# A nanobody against a helical surface of a Granulibacter protein

How do you grip a surface that offers so little grease? Our target is a cytosolic protein from Granulibacter bethesdensis, and the site is largely helical, with acids and arginines beside glycine, serine and threonine. A binder must pay for the water it displaces from those polar groups while finding something to pack against.

The target sequence: MASSPELTLEPLPPHLQDDYLRLAVREIGECLADLGRVLAQGAREDNVGTRGSIAAGLERAARHIRGEREVVR

The starting nanobody: EVQLLESGGGLVQPGGSLRLSCAASGRTISNYTLAWFRQAPGKERELVSEITPFGRTRYADSVKGRFTISRDNSKNTLYLQMNSLKPEDTAVYYCNAKYYGGDDTDEYWGQGTLVTVSS

Modelled complex:
Amino acid sequence: MASSPELTLEPLPPHLQDDYLRLAVREIGECLADLGRVLAQGAREDNVGTRGSIAAGLERAARHIRGEREVVR
Amino acid sequence: EVQLLESGGGLVQPGGSLRLSCAASGRTISNYTLAWFRQAPGKERELVSEITPFGRTRYADSVKGRFTISRDNSKNTLYLQMNSLKPEDTAVYYCNAKYYGGDDTDEYWGQGTLVTVSS
Repeated sequence: MASSPELTLEPLPPHLQDDYLRLAVREIGECLADLGRVLAQGAREDNVGTRGSIAAGLERAARHIRGEREVVR
Repeated sequence: EVQLLESGGGLVQPGGSLRLSCAASGRTISNYTLAWFRQAPGKERELVSEITPFGRTRYADSVKGRFTISRDNSKNTLYLQMNSLKPEDTAVYYCNAKYYGGDDTDEYWGQGTLVTVSS
């Protein structure tokens, strides 16, 4: 099987930092809306992956707030 | 175990359109985050587009407005509609599926499908 590419963190160039803050705001809002849908369902075995995807989005937003982004190597 | 099989690549003229498909088998992928990546010769693999289980989408700036990612969970299939193709879009396109299950995190890749945009 092909191996997965590695994800690493790199600092954002200064000229992109405002753009990535805007992306973070959008992503947090979307994650909040999706978490609201999960709360209506309750924590269940069949939404573990969905809850995980929401968490991953919040983690990405946090990295963007810190001035970082993931790159594939 | 999940197997991903891409199709729909080919040779197309600039300005043309292609639709890529990625059929998943072995397990339903409705709770997976699905994505398309691409890799041109001599370049690093880059994210093209991503779609979450609730259908939220993200696009690389270079493809926004031209490409549309979608999923059909009833067919266990991911799609990428590529319009207004440019020579810069030439690459091998890979399907990716990632399950964020904490300790159960799984990630799968397809073999890739070649898209060539040339006059």

Numbering runs sequentially along each chain, with no antibody scheme. Every structure and every effect on binding here is computed, not measured. Each step edits the template, meaning the best design so far.

## The CDR loops and the target's helices

Relative to the starting template, F54E/R58K is predicted to strongly disfavor complex formation. In the binder's CDR2, Phe54 lies against target Asp34, Arg37, Val38 and Thr50, and Arg58 against target Arg60. The variant has no reliable pose, but trading a ring for a carboxylate beside Asp34 is plausibly costly.

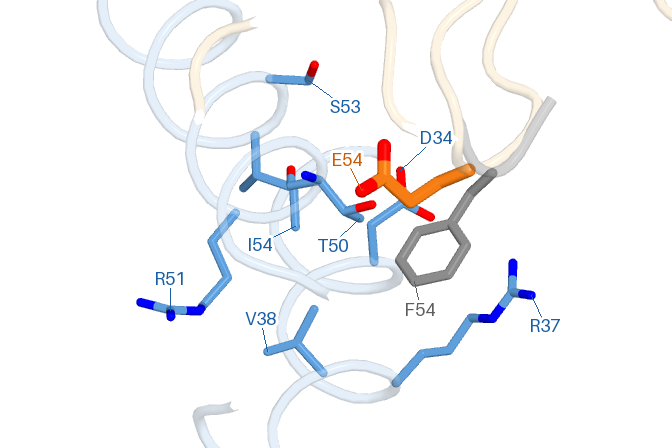
F54E laid onto the earlier pose near target Asp34, Arg37, Val38 and Thr50, with the old side chain gray, the new one orange and target residues blue. Each close-up shows one of several predicted models, with close polar atoms joined by dashes; the discussion ignores those that don't recur across predictions.

Here's what Y99K/G101F does in the prediction: it lowers affinity sharply. In CDR3, Tyr99 rests on target Gly49 and Gly101 grazes target Val48. Glycine leaves a flat spot that suits a ring, so losing Tyr99 may matter, though no dependable pose emerges to check.

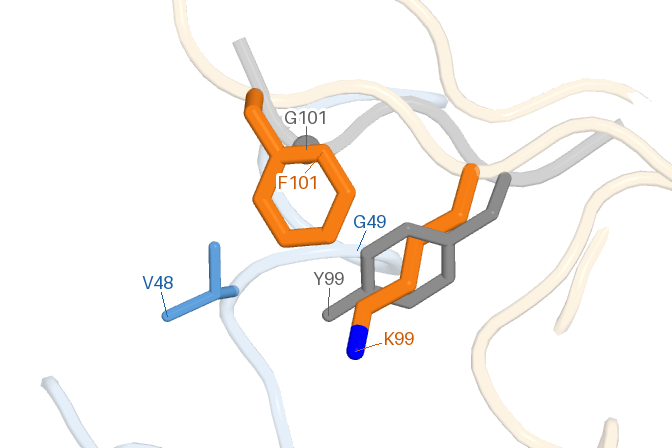
Y99K/G101F with target Val48 and Gly49.

Variant N31D/E107S behaves as an improved binder in the model. CDR1's Asn31 hydrogen-bonds to target Thr50 and the backbone of Asp46. Asp31 keeps Thr50 and bonds to the backbone of target Val48, Gly49 and Thr50. Those residues begin a helix, where exposed amide groups welcome a carboxylate. Ser107 merely brushes target Ser4, and a few contacts lapse, including binder Thr33's bond to target Ser53. I suspect the aspartate helps, but the edits come together, and both enter the template.

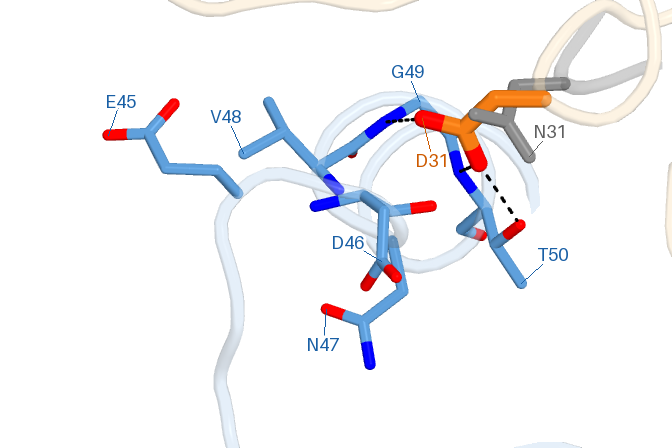
N31D beside target Asp46, Asn47, Val48, Gly49 and Thr50.

## Around binder position 54

Taken as a pair, F54W/Y100W appears strongly to disfavor predicted binding. Binder Phe54 has its patch around target Val38, and Tyr100 covers target Gly52, Ser53 and Ala56. Larger rings may not fit these places, but the model cannot settle on a pose.

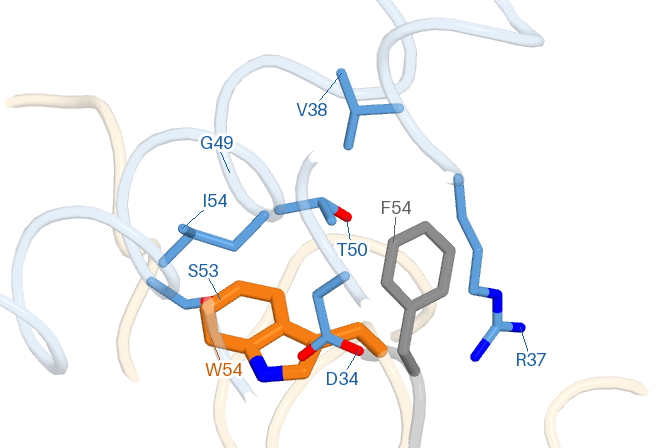
F54W laid onto the earlier pose, with target Asp34, Arg37, Val38 and Thr50.

Variant D31S/F54V is predicted to be affinity-lowering. Ser31 loses the aspartate's hydrogen bonds, and Val54 packs only against target Asp34, giving up Arg37, Val38 and Thr50. Both replacements seem too short for the job.

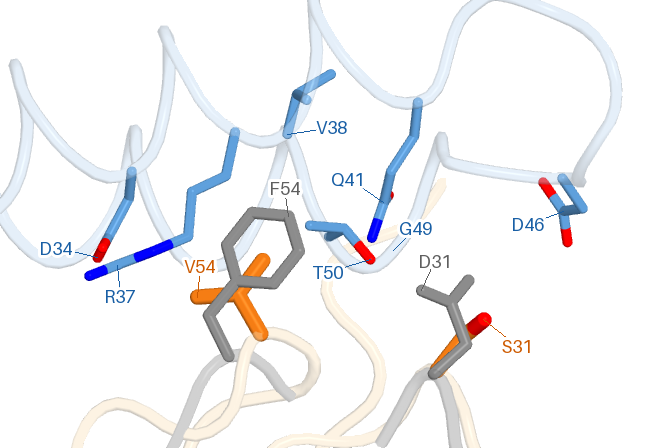
D31S/F54V with target Asp34, Arg37, Val38, Gly49 and Thr50.

Judged against the template, T52N/F54N confers diminished binding in the model. Binder position 52 just grazes target Ser53 either way. Asn54 gains a hydrogen bond to target Asp34 but surrenders the ring's packing, apparently a poor exchange where water could supply the same bond.

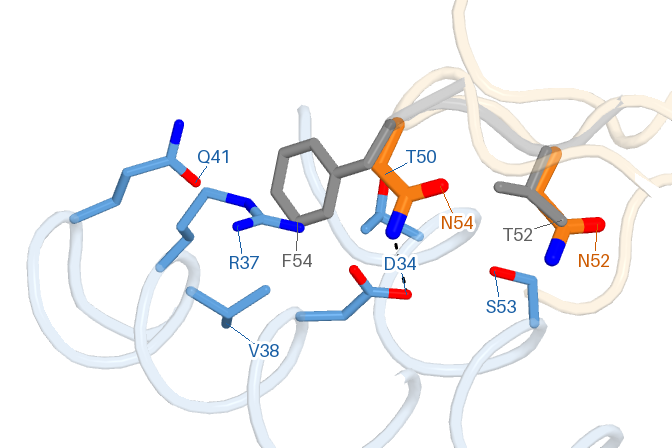
T52N/F54N with target Asp34, Arg37, Val38 and Ser53.

## The charged flank and nearby loop positions

Relative to the template, R58Y/S107E seems to disfavor the modelled complex. You might expect relief from moving binder Arg58 away from target Arg60, but the two also pack together, and Tyr58 only brushes target Leu23. The restored Glu107 hydrogen-bonds to target Ser4 and binder Thr33 regains target Ser53, evidently without compensating.

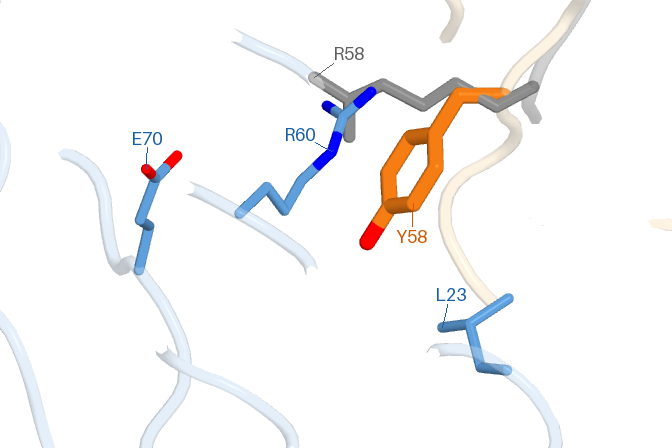
R58Y with target Leu23, Arg60 and Glu70.

Here's what F54I/R56P is expected to do: lower affinity steeply. Besides removing the Phe54 ring, it removes binder Arg56, which forms salt bridges with target Glu27 and Asp34 and lies along Glu30. Proline cannot serve that acidic stripe and may distort CDR2. No credible pose results.

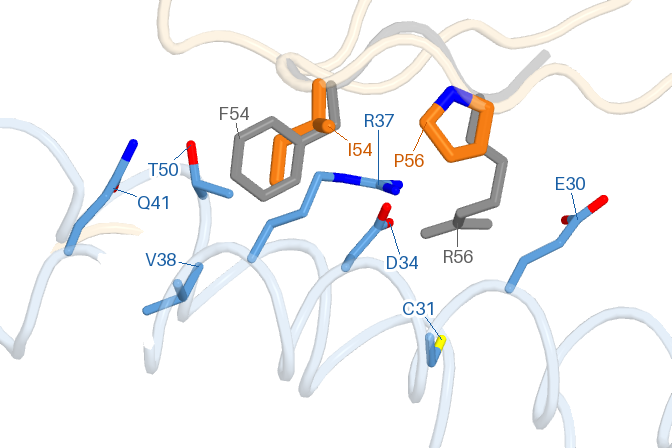
F54I/R56P with target Glu30, Asp34, Arg37 and Val38.

Variant E50V/Y99S behaves as a severely compromised binder in the calculation, with no trustworthy pose. Binder Glu50 only skims target Arg60 in this template, yet its charge may ease the crowding of arginines there. Ser99 also gives up the ring over target Gly49, so either edit could be responsible.

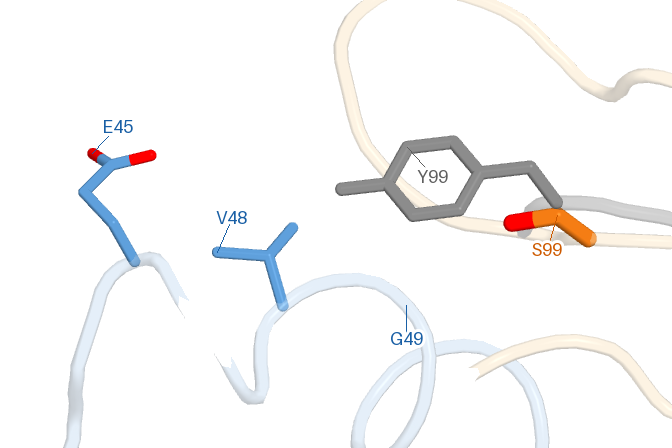
Y99S with target Glu45, Val48 and Gly49.

Taken together, T52A/D106Y appears to favor binding in the model. Ala52 grazes target Ser53 as threonine did, and position 106 in CDR3 has no lasting contact before or after, so direct contacts don't explain the gain. Elsewhere, binder Asp31 now packs against target Thr50, Thr33 bonds to target Ser53, and Arg56 reaches target Cys31. Perhaps the loops settle better. Both edits join the template.

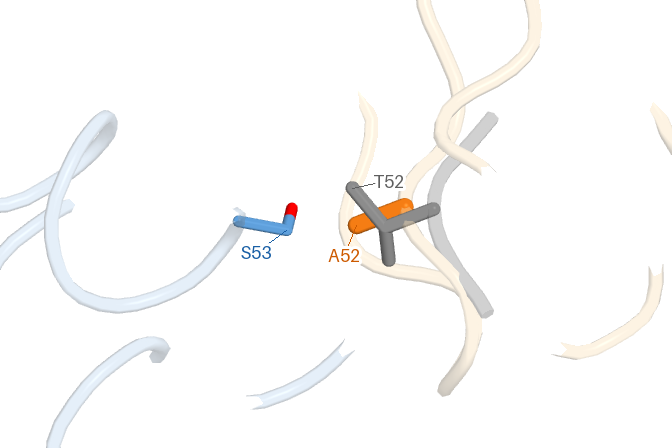
T52A beside target Ser53.

## CDR2 along the helical face

Variant F54I/Y99R is computed to be strongly affinity-lowering. Ile54 keeps target Asp34, Arg37 and Thr50 but misses Val38. Arg99 leaves target Gly49 for Val48 and the backbone of Glu45. The pose shifts, and although new contacts form, binder Glu44 loses its salt bridge to target Arg73. Hydrophobicity alone may be insufficient at 54.

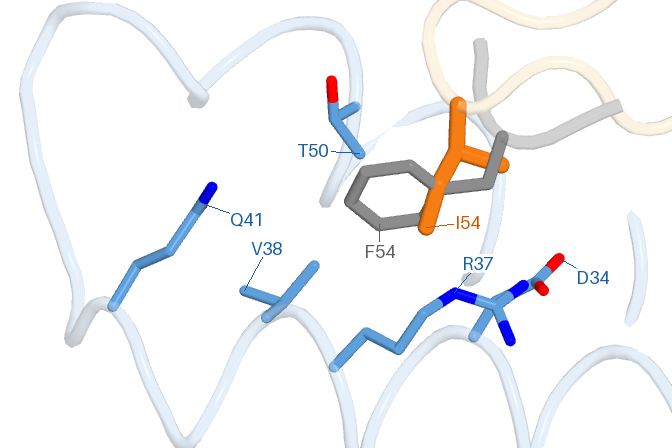
F54I with target Asp34, Arg37, Val38 and Thr50.

Judged against the template, F54V/R58G confers greatly diminished predicted binding. Val54 again packs against target Asp34 alone. Gly58 abandons target Arg60 and the salt bridge that Arg58 makes to target Glu70 in this template. Binder Arg56 also lets go of target Cys31 and Ser53, suggesting that the whole loop loosens.

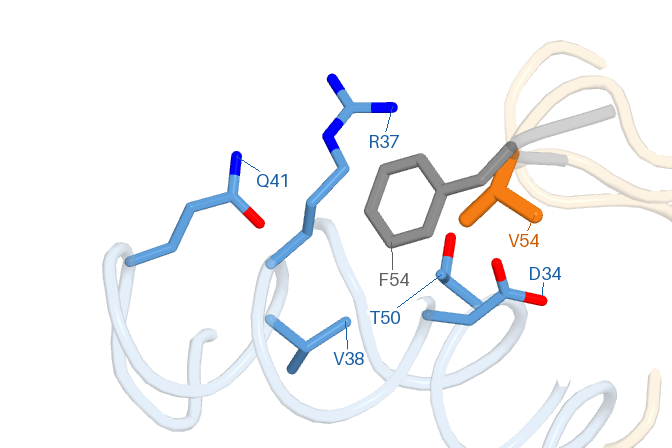
F54V with target Asp34, Arg37, Val38 and Thr50.

Relative to the template, F54R/S107A is predicted to heavily disfavor complex formation. Arg54 retains some of the ring's packing, but misses target Val38 and brings positive charge close to target Arg37. Ala107 loses a faint touch on the target's N terminus. The pose moves, and framework Phe37 and Glu44 lose target Val72 and Arg73.

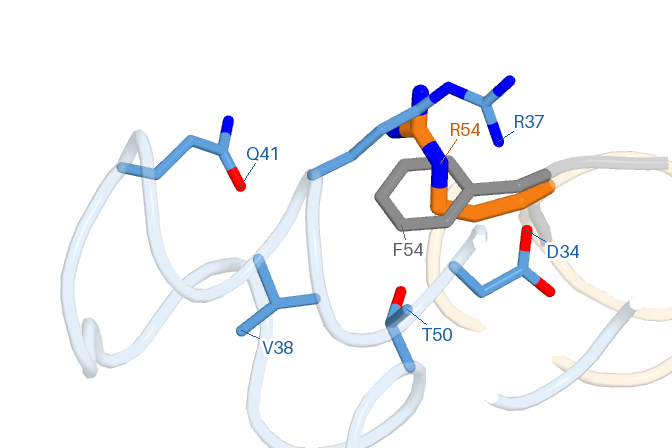
F54R with target Asp34, Arg37, Val38 and Thr50.

Here's what P53Y/R58T does to computed affinity: it lowers it drastically. Binder Pro53 sits against target Thr50 and Ser53, where tyrosine may be too bulky, and threonine probably lacks Arg58's reach to target Arg60 and Glu70. Without a reliable pose, these remain guesses.

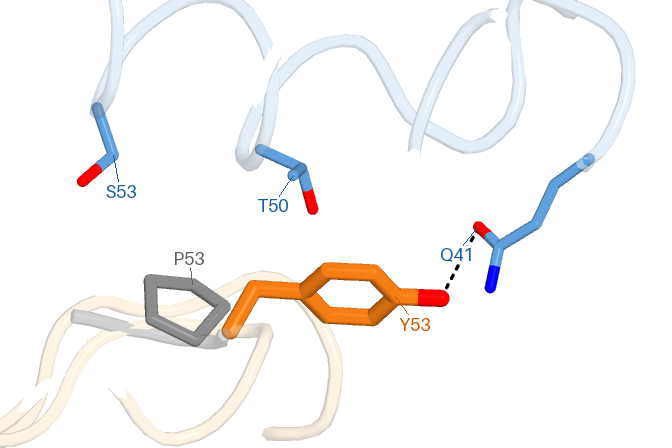
P53Y with target Gln41, Thr50 and Ser53.

## CDR1 and the helix that begins at target Val48

Variant D31H/Y99N behaves in the model as roughly equivalent to the template, which stays. His31 keeps the hydrogen bond to target Thr50 and swaps the helix backbone bonds for one to target Asp46. Asn99 scarcely reaches target Gly49, while the framework gains contacts with target Pro5, Val72 and Arg73. So neither Asp31 nor Tyr99 looks indispensable, though gains may be masking losses.

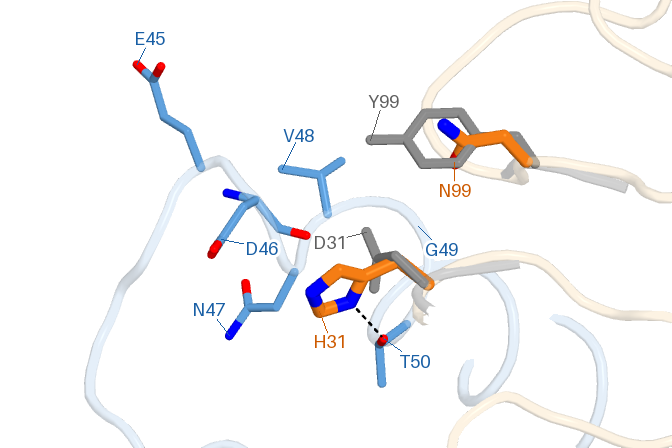
D31H/Y99N with target Asp46, Asn47, Gly49 and Thr50.

Taken jointly, T33D/G101L appears to favor predicted binding. Asp33 hydrogen-bonds to target Ser53, as threonine did, and Leu101 touches target Val48 as lightly as glycine did. Binder Asp31 even loses some packing on target Thr50. A charged acceptor might strengthen the serine bond, but the contacts leave the gain unexplained. Both edits are carried forward.

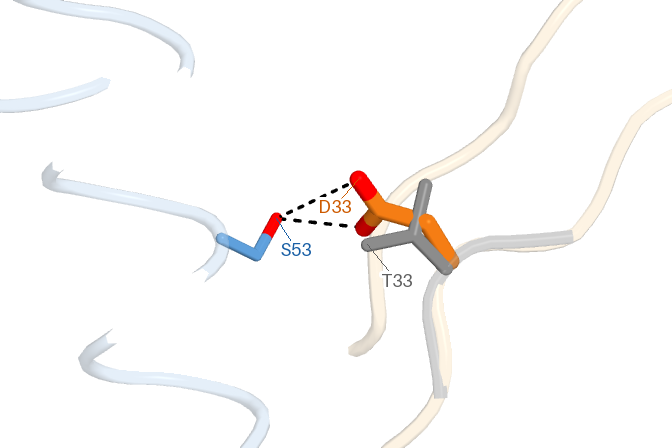
T33D beside target Ser53.

Variant D33T/Y106D is predicted to be severely affinity-lowering, with no dependable pose. It removes the carboxylate bonded to target Ser53 and returns an acid to position 106, where tyrosine has no stable target contact. Both restored residues were present in earlier templates, so their effect probably depends on context, perhaps on Ala52 and Leu101.

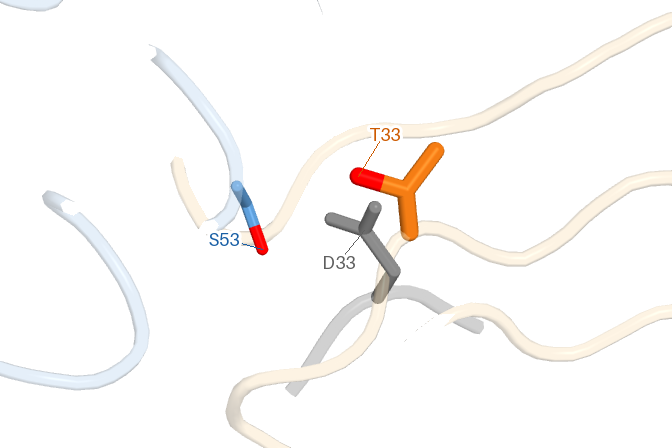
D33T beside target Ser53.

Judged against the template, D31F/P53V confers much weaker modelled binding. Phenylalanine cannot replace Asp31's hydrogen bonds around target Thr50, and valine lacks the ring that constrains the backbone at Pro53, which packs on the same threonine. The variant cannot be placed with confidence.

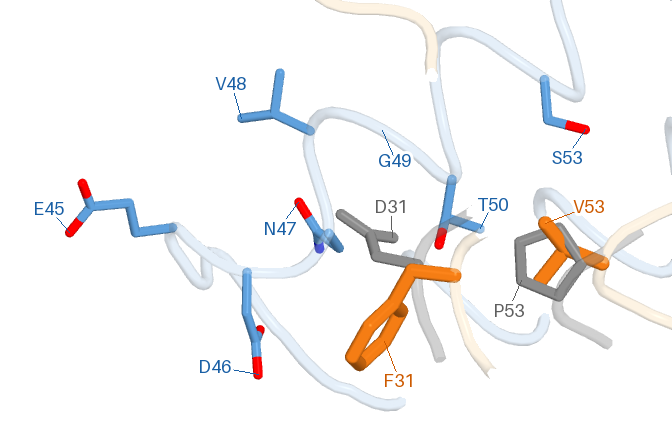
D31F/P53V with target Val48, Gly49, Thr50 and Ser53.

## The neighborhood of target Arg60

Relative to the template, R58Y/Y108F seems to disfavor complex formation in the model. Tyr58 packs on target Arg60 without the like charge, and position 108 has no persistent contact either way. Yet binder Asp31 loses its packing on target Asn47 and its bonds to Thr50. An attractive local swap may be unsettling a distant contact.

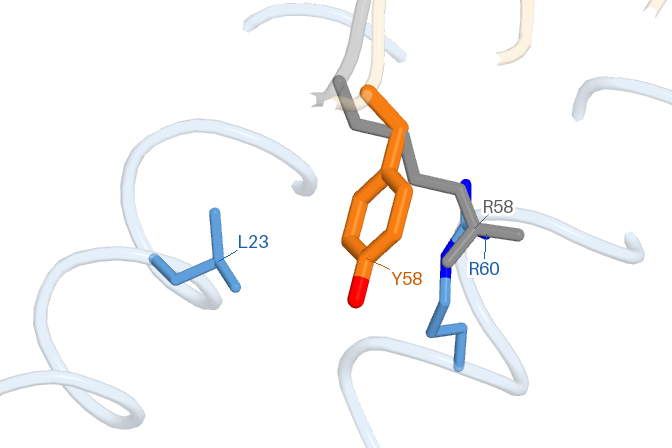
R58Y with target Leu23 and Arg60.

## What the target asks of a binder

The best design carries N31D/T33D/T52A/G101L/D106Y/E107S. It is predicted to bind far better than the start, with a confidently modelled interface.

Its sequence: EVQLLESGGGLVQPGGSLRLSCAASGRTISDYDLAWFRQAPGKERELVSEIAPFGRTRYADSVKGRFTISRDNSKNTLYLQMNSLKPEDTAVYYCNAKYYLGDDTYSYWGQGTLVTVSS

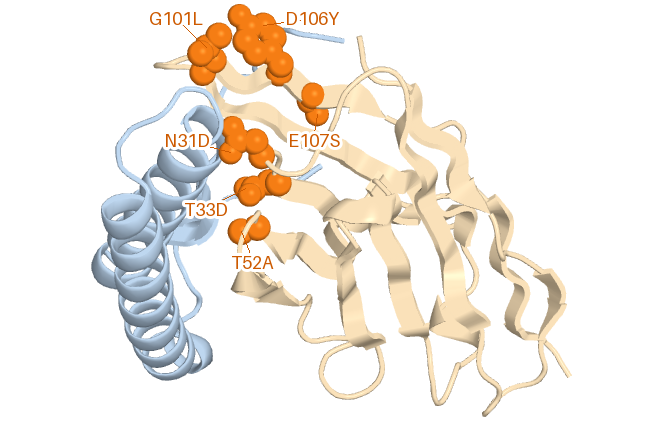
The final complex, with the target pale blue, the binder pale orange and side chains that differ from the start as orange spheres.

The predictions favor phenylalanine at binder position 54, spanning target Asp34, Arg37, Val38 and Thr50. Every variant replacing it fares worse, though always with a second edit. Beside it, they favor compact Pro53, Arg56 against target Glu27 and Asp34, and Arg58 alongside target Arg60, whose charge binder Glu50 can balance.

In CDR1, they favor a hydrogen-bonding side chain at 31 that reaches target Thr50, such as aspartate or possibly histidine, and aspartate at 33 facing target Ser53. In CDR3, Tyr99 and Tyr100 cover the small residues of that helix, although Asn99 is tolerated alongside His31. Framework Phe37, Glu44 and Leu47 hold the target's tail at Val72 and Arg73. Ala52, Leu101, Tyr106 and Ser107 come with improvements but have no clear contact role.

The predictions argue against smaller, larger or charged replacements at 54, nonpolar bulk at 31, positive charge at 99, and removing Arg58 merely because another arginine lies nearby. These cautions all rest on paired edits, and whether any of these designs really binds remains unknown.